Engineer: The target is an ArsR family transcriptional regulator from the Bacillus cereus group.

Target sequence: MSKNFNINLDKYEQSADILSVLGNSTRLYVVHMLINKGPLNVSELWKTMELPQSTVSQHLLKLKMFKLVSWERKANEIYYRVDDPTVIKVIKTLEL

Starting binder: SPAELERLIQQFLQRVEDYFFNGNDDALEEIAALIEQLDAEQRRQFRAALAAAFDAMDEAQDRFQEQGEASPEQLYQIFRQAFLAEFRRSQ

Backbone model:
Amino acid sequence: MSKNFNINLDKYEQSADILSVLGNSTRLYVVHMLINKGPLNVSELWKTMELPQSTVSQHLLKLKMFKLVSWERKANEIYYRVDDPTVIKVIKTLEL
Amino acid sequence: SPAELERLIQQFLQRVEDYFFNGNDDALEEIAALIEQLDAEQRRQFRAALAAAFDAMDEAQDRFQEQGEASPEQLYQIFRQAFLAEFRRSQ
Repeated sequence: MSKNFNINLDKYEQSADILSVLGNSTRLYVVHMLINKGPLNVSELWKTMELPQSTVSQHLLKLKMFKLVSWERKANEIYYRVDDPTVIKVIKTLEL
Repeated sequence: SPAELERLIQQFLQRVEDYFFNGNDDALEEIAALIEQLDAEQRRQFRAALAAAFDAMDEAQDRFQEQGEASPEQLYQIFRQAFLAEFRRSQ
């Protein structure tokens, strides 16, 4: 087995992360919802999507950790939105 | 230092546990602050472990959706086990 080619791929890493994270139907739906109707809190999300709360919360954690969504605390609630212009352009390109 | 990185990883895992068990949104803001303390090499190691943890959760979630909602303990243990396995592989 030949050794890996030693090319520097760092500049692709963030874009590959965006595509990998969006490559899940539920996370794609969450992001689409936030772009069109956000900011929303987690209750508004799982009720509107008609999905279990634990499912939505789990996908939100991944979206947060990979920085596809932003959030802001307002009183006792966290509200989520999508600010990344690359993420927005990808979603618009998909014409969902 | 290695001791400081280990402390940050344990703090991170504690915050993830709080999120799954209690829905503690303050824990998520604290996680972001912890990540900012990492240097570039540490962020790469951390990111690889995150990817492994979330890949494991995505695989498990398909099973949970077929069988019902996952408990907070199930979610945390899947995350923790996959995260640490990948994090320690880099050591």

All structures and binding outcomes here are computed, not measured.

Is the mutant with binder changes R47N, F54L, M57L and D58W predicted to improve on the start?

Analyst: No, it is a large step backward, with no reliable pose. Binder F54 had packed against target L61, K62, M65 and F66, and D58 had paired with target R27 and K62. A smaller side chain and a lost charge plausibly undermine that patch.

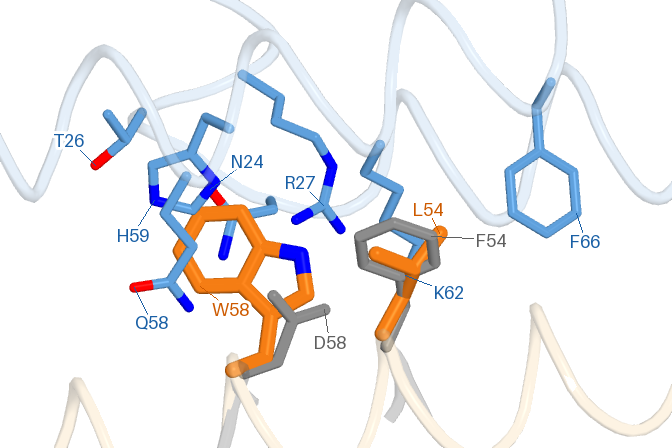
D58W and F54L, laid onto the earlier pose near target R27, K62 and F66, with old side chains gray, new ones orange and target residues blue. Throughout, dashed lines are the polar contacts of just the one model drawn; the discussion ignores those that don't recur across predictions.

Engineer: How would L28F, A51L, F54R and M57L change engagement with the target?

Analyst: Predicted engagement weakens greatly, again without a trustworthy pose. Arginine at binder 54 would bring positive charge to a greasy patch beside target K62, though any of the changes could contribute.

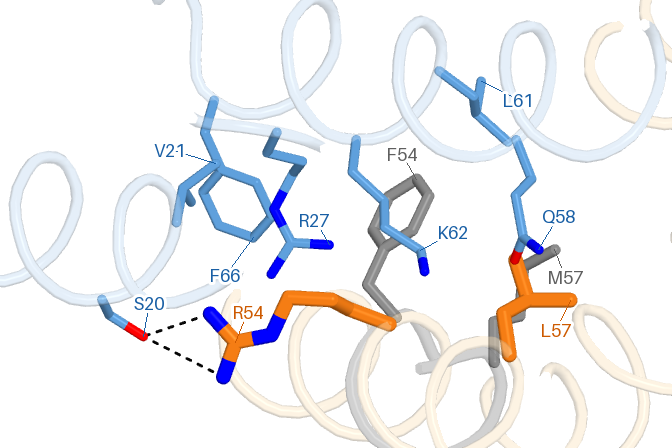
F54R and M57L near target Q58, L61, K62 and F66.

Engineer: What consequence do Y19L, L50F and Q65D have for binding?

Analyst: Essentially none is predicted, so the start remains the incumbent. Binder 19 loses its hydrogen bond to the target S57 backbone, while F50 reaches target L61 and K62. The pose shifts, and gains may offset losses.

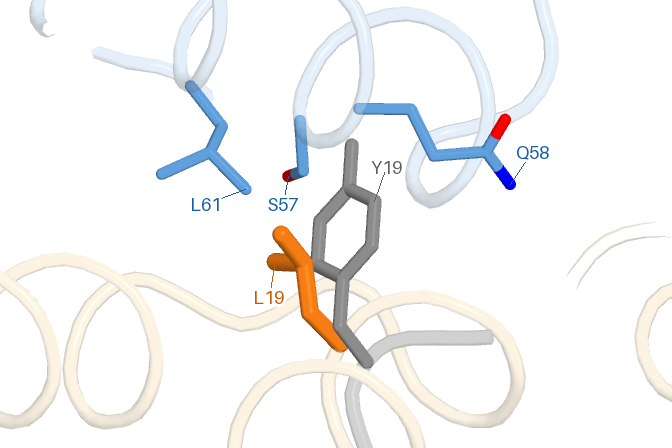
Y19L near target S57 and L61, with the old binder laid onto the new pose.

Engineer: Do D25E, A32D and Q61N strengthen or weaken the complex?

Analyst: They greatly strengthen the modelled complex, and this mutant becomes the incumbent. On the binder's second helix, aspartate 25 touched only target I78; the longer glutamate also reaches V42 and hydrogen-bonds to Y80. Binder D32 adds a salt bridge to target K64 and a hydrogen bond to W71, where alanine offered nothing. Binder N61 keeps the bond to target Q58. The new polar contacts probably help, but no change is tested alone.

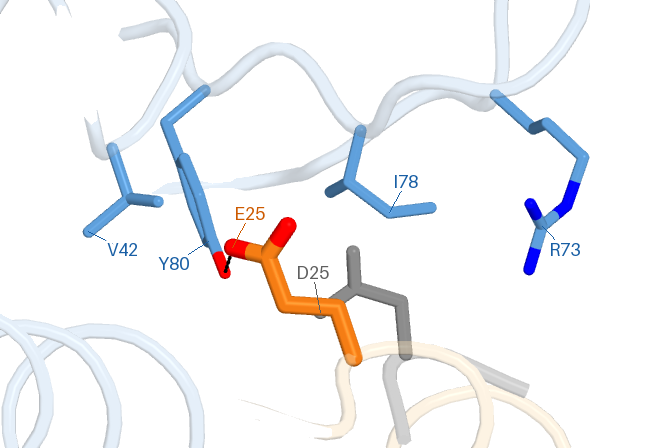
D25E near target V42, I78 and Y80.

Engineer: Are Y19R, E25Y, R47Q and L75K expected to beat the incumbent?

Analyst: No, they fall far behind. Binder R19 gives up packing on target S57 and L61, and Y25 turns toward target Q53 and S57. Both lose their hydrogen bonds to target Y80, and binder 47 loses its salt bridges to target E13 and D17.

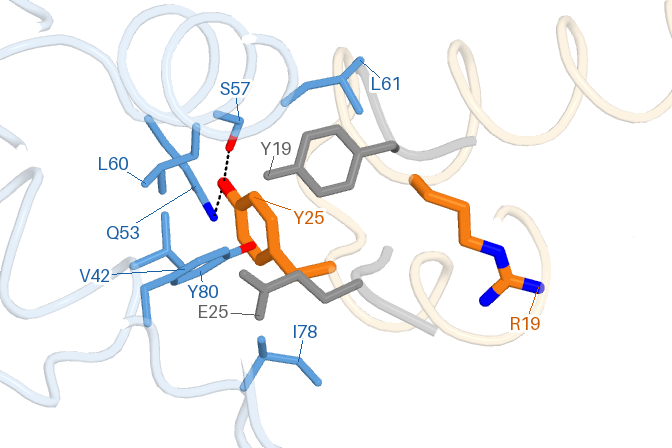
E25Y and Y19R near target V42, S57, L61 and Y80.

Engineer: How would L28E, R47I, D58F and E69G affect engagement?

Analyst: It weakens sharply in the prediction. Binder E28 gains bonds to target K64 and Y80, but E25 loses Y80, suggesting the two acids compete. Neither I47 nor F58 can keep the binder's salt bridges at those positions.

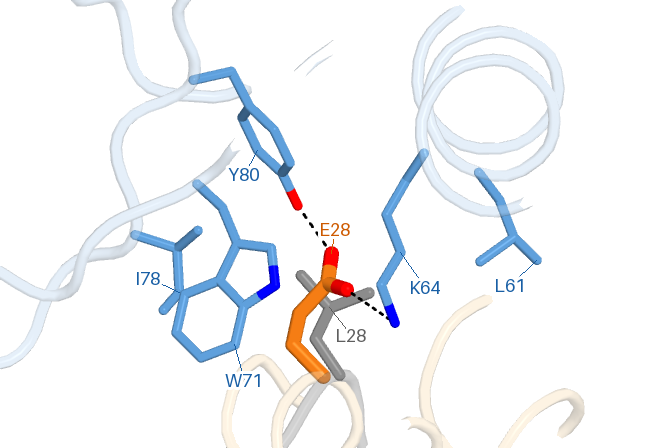
L28E near target K64, W71 and Y80.

Engineer: What do Y19L, D32A, F46R and R47N do to binding?

Analyst: Predicted binding becomes much weaker. Binder L19 keeps only target L61, A32 abandons target K64 and W71, and R46 hardly reaches target M65. Y19L appeared in an earlier tie, so the other losses may matter more.

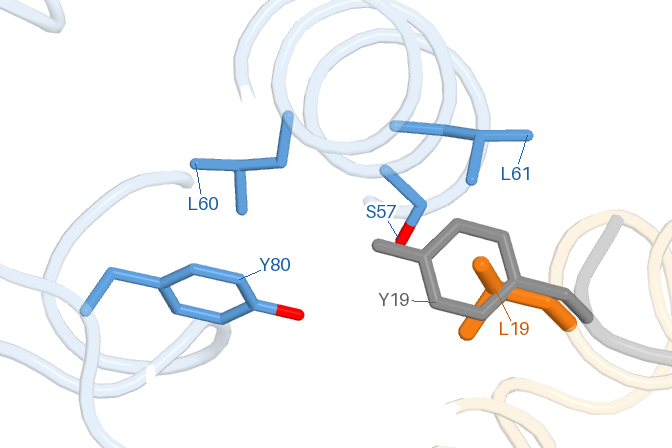
Y19L near target S57, L61 and Y80.

Engineer: Do Y19F, L28I, R47K and L75I tighten or loosen the complex?

Analyst: They tighten it in the model, giving a new incumbent. Without the hydroxyl, binder F19 loses target Y80 but still packs on S57 and L61, and its backbone bonds to Q53 and S57. Binder F20 also bonds to target Q53, and E25 to the V42 backbone. Binder I28 keeps target W71, and I75 keeps Q58. Closer seating of the backbone may explain the gain, which comes despite binder 47 losing its salt bridges.

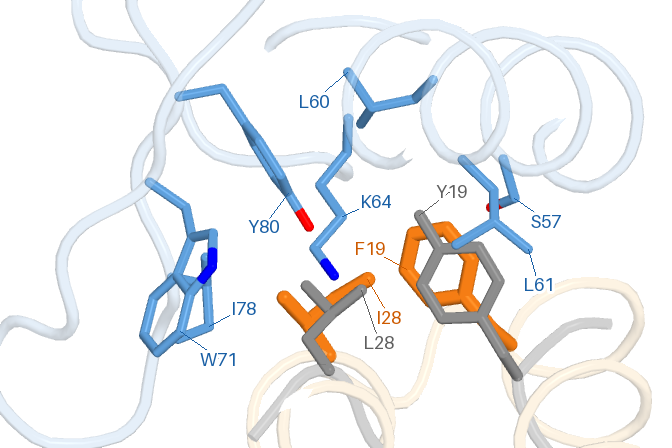
Y19F and L28I near target S57, L61, W71 and Y80.

Engineer: Would I28L, M57L and Q74E be an improvement?

Analyst: No, a predicted step backward. Binder L28 adds target K64 and Y80 to its W71 contact, L57 still meets target Q58, and E74 makes no stable contact. The contacts do not explain the decline.

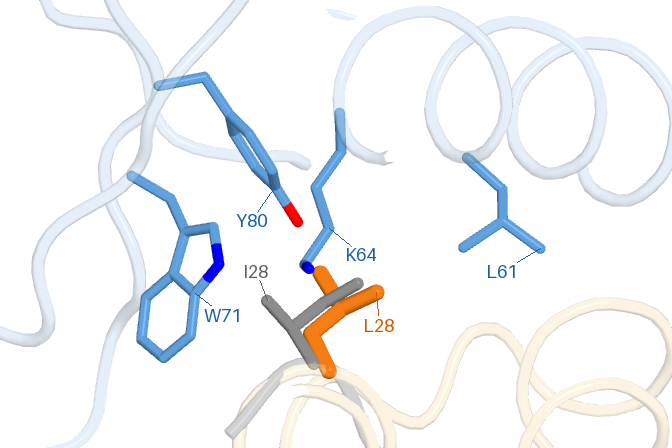
I28L near target K64, W71 and Y80.

Engineer: How does engagement respond to F20W, E25L and D32E?

Analyst: It is expected to weaken. Binder L25 touches target E77 and I78 but cannot make glutamate's hydrogen bonds to V42 and Y80. Binder W20 loses target L61, while E32 preserves aspartate's partners, so the first two changes are likelier causes.

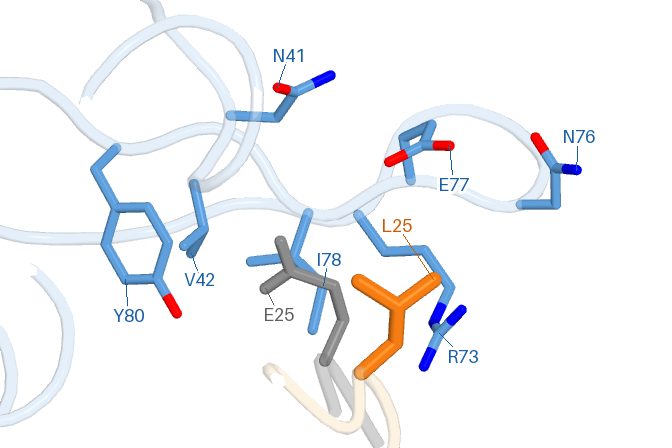
E25L near target V42, E77, I78 and Y80.

Engineer: What follows for binding from E4R, F19Y, D32E and M57L?

Analyst: Computed binding becomes weaker. With tyrosine back, binder 19 and 20 lose their backbone bonds to target Q53, and E25 loses its bond to V42. Binder K47 pairs with target E13 and D17, apparently without making up the difference.

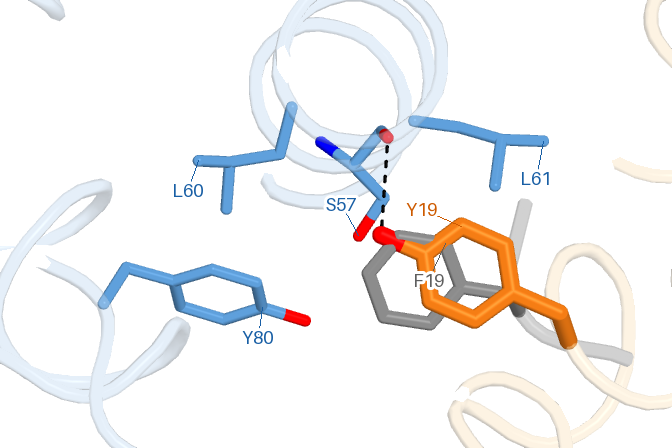
F19Y near target S57, L61 and Y80.

Engineer: Is the complex stronger or weaker with N22Q, E25A and D58R?

Analyst: Weaker, by prediction. Binder A25 cannot hydrogen-bond to target Y80. R58 replaces an acid that paired with target R27 and K62, and the like charge probably keeps it away. Binder 22 only grazes target Q53 either way.

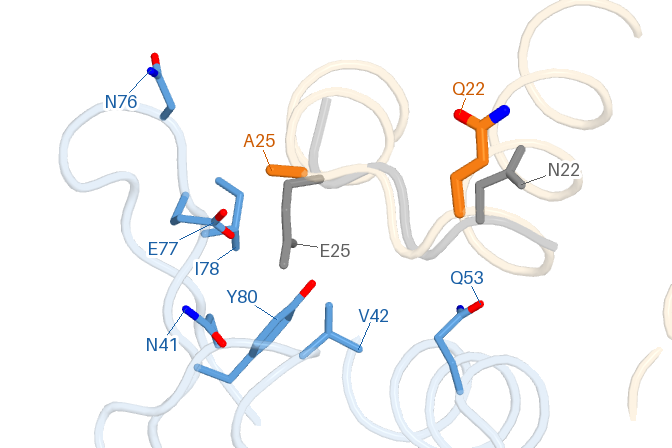
E25A and N22Q near target V42, Q53 and Y80.

Engineer: Do D26E, I31Y, D32N and N61L improve on the incumbent?

Analyst: No, the predicted setback is large, and the pose moves. Binder E26 loses the salt bridge to target R73, neutral N32 loses K64 and W71, and L61 on the binder packs against target Q58 without the hydrogen bond. These polar pairs may hold the binder in register.

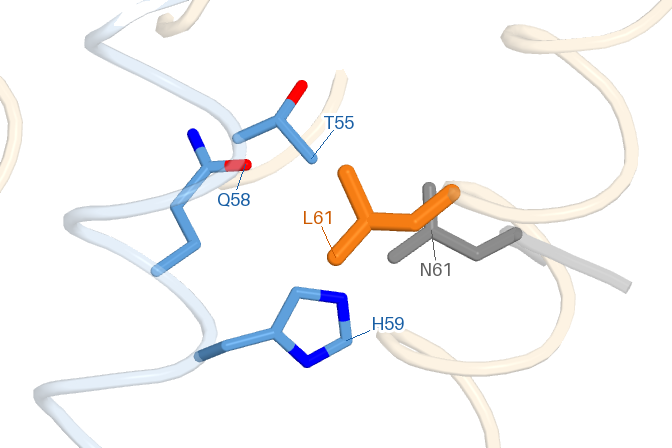
N61L near target Q58 and H59.

Engineer: How would F19P, F20L and F21K alter engagement?

Analyst: Modelled engagement is about unchanged, and the incumbent stays. Binder P19 loses the ring's packing but keeps a backbone bond to target S57. Binder L20 still packs on target Q58 and L61, and position 21 remains peripheral. Aromatic rings therefore seem dispensable here.

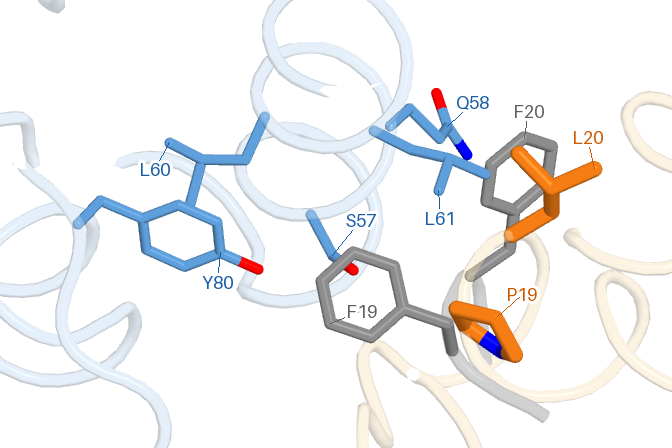
F20L and F19P near target S57, Q58 and L61.

Engineer: What effect do F19L, D58P and I75Q have on binding?

Analyst: Predicted binding weakens. Binder L19 keeps its packing but loses the backbone bonds to target Q53 and S57. P58 removes the salt bridges to target R27 and K62 and may distort the third helix. Binder Q75 gains a hydrogen bond to target Q58, which does not rescue the mutant.

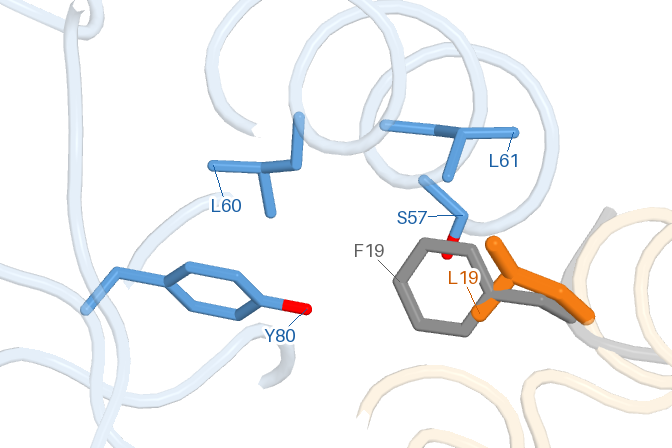
F19L near target S57 and L61.

Engineer: Do F21S, D32N, I35R and M57F strengthen or weaken the complex?

Analyst: They weaken it greatly in the model. Binder R35 bonds to the target M65 backbone and F57 reaches target H59, but N32 again loses the K64 salt bridge. The backbone bonds from binder 19 and 20 also vanish, so the damage appears widespread.

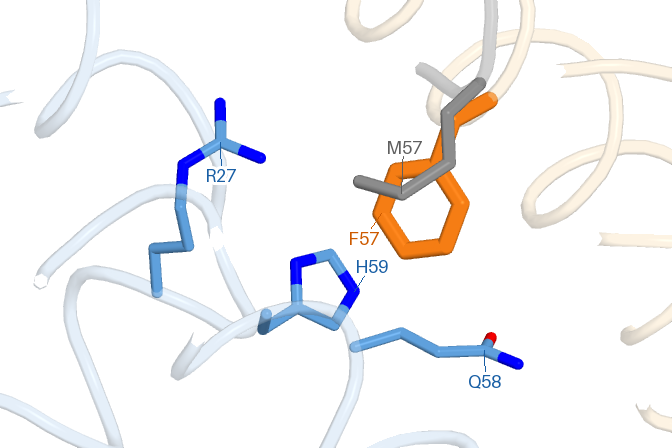
M57F near target Q58 and H59.

Engineer: Is the mutant with F19L, D26T, L50V and D58N predicted to be better?

Analyst: No, it is worse. Binder T26 loses target R73, and L19 retains only target L61, while V50 still packs on target M65. N58 resembles aspartate in shape yet scarcely touches target K62, suggesting that charge matters there.

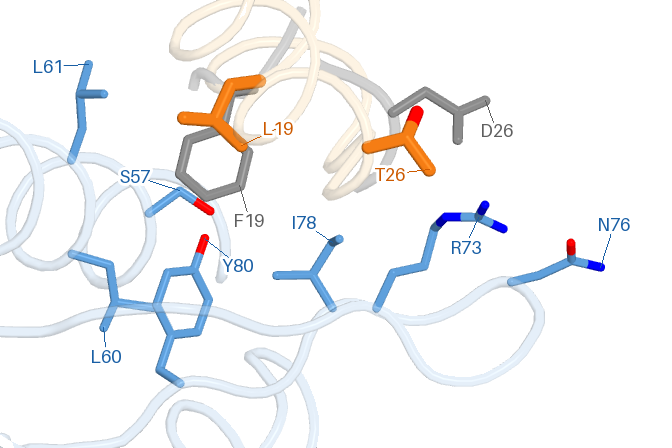
F19L and D26T near target L61, R73 and I78.

Engineer: How would D32L, F54V, D58E and E69P change engagement?

Analyst: Predicted engagement drops steeply, leaving no dependable pose. Binder E58 keeps its charge, but L32 cannot pair with target K64, and V54 is probably too small to fill phenylalanine's place. Their separate effects are unknown.

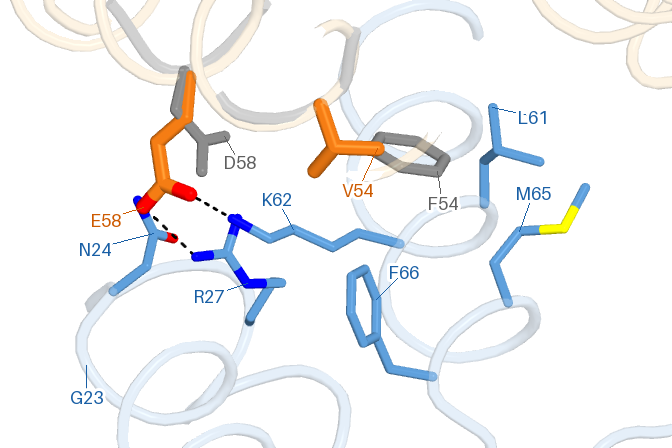
F54V and D58E near target R27, K62, M65 and F66.

Engineer: Which design comes out best, and what does this target want?

Analyst: The best carries D25E, A32D and Q61N together with Y19F, L28I, R47K and L75I. It is predicted to bind far better than the start, with a confidently modelled interface.

Final binder: SPAELERLIQQFLQRVEDFFFNGNEDAIEEIDALIEQLDAEQRRQFKAALAAAFDAMDEANDRFQEQGEASPEQIYQIFRQAFLAEFRRSQ

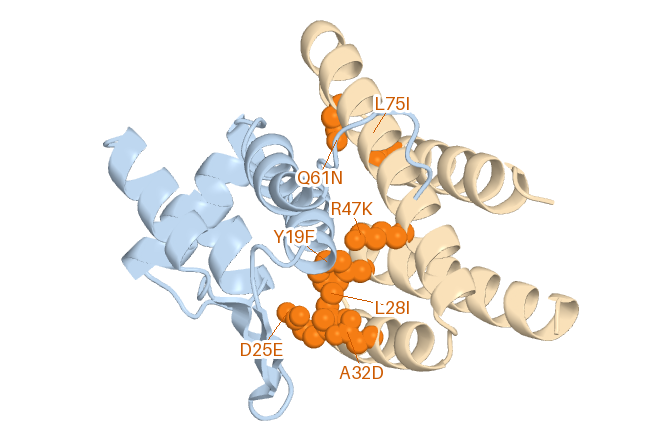
The whole final complex, with the target pale blue, the binder pale orange and side chains that differ from the start as orange spheres.

Analyst: The predictions favor hydrophobic cover for target L61, M65 and F66, centered on binder F54 and supported by V16, I31 and L50. Every mutant replacing F54 loses a reliable pose, though always alongside other changes.

Around that core they favor acids: binder D58 for target R27 and K62, D32 for K64 and W71, and D26 and E29 for R73. Binder E25 supplies hydrogen bonds to target V42 and Y80, while I28 rests on W71 and N61 bonds to Q58. Binder 19 and 20 suit nonpolar side chains with their backbone close to target Q53 and S57, and phenylalanine is not the only option.

The predictions argue against shrinking or charging binder 54, removing the acids at 25, 26, 32 or 58, and assuming that extra contacts alone mean a better design.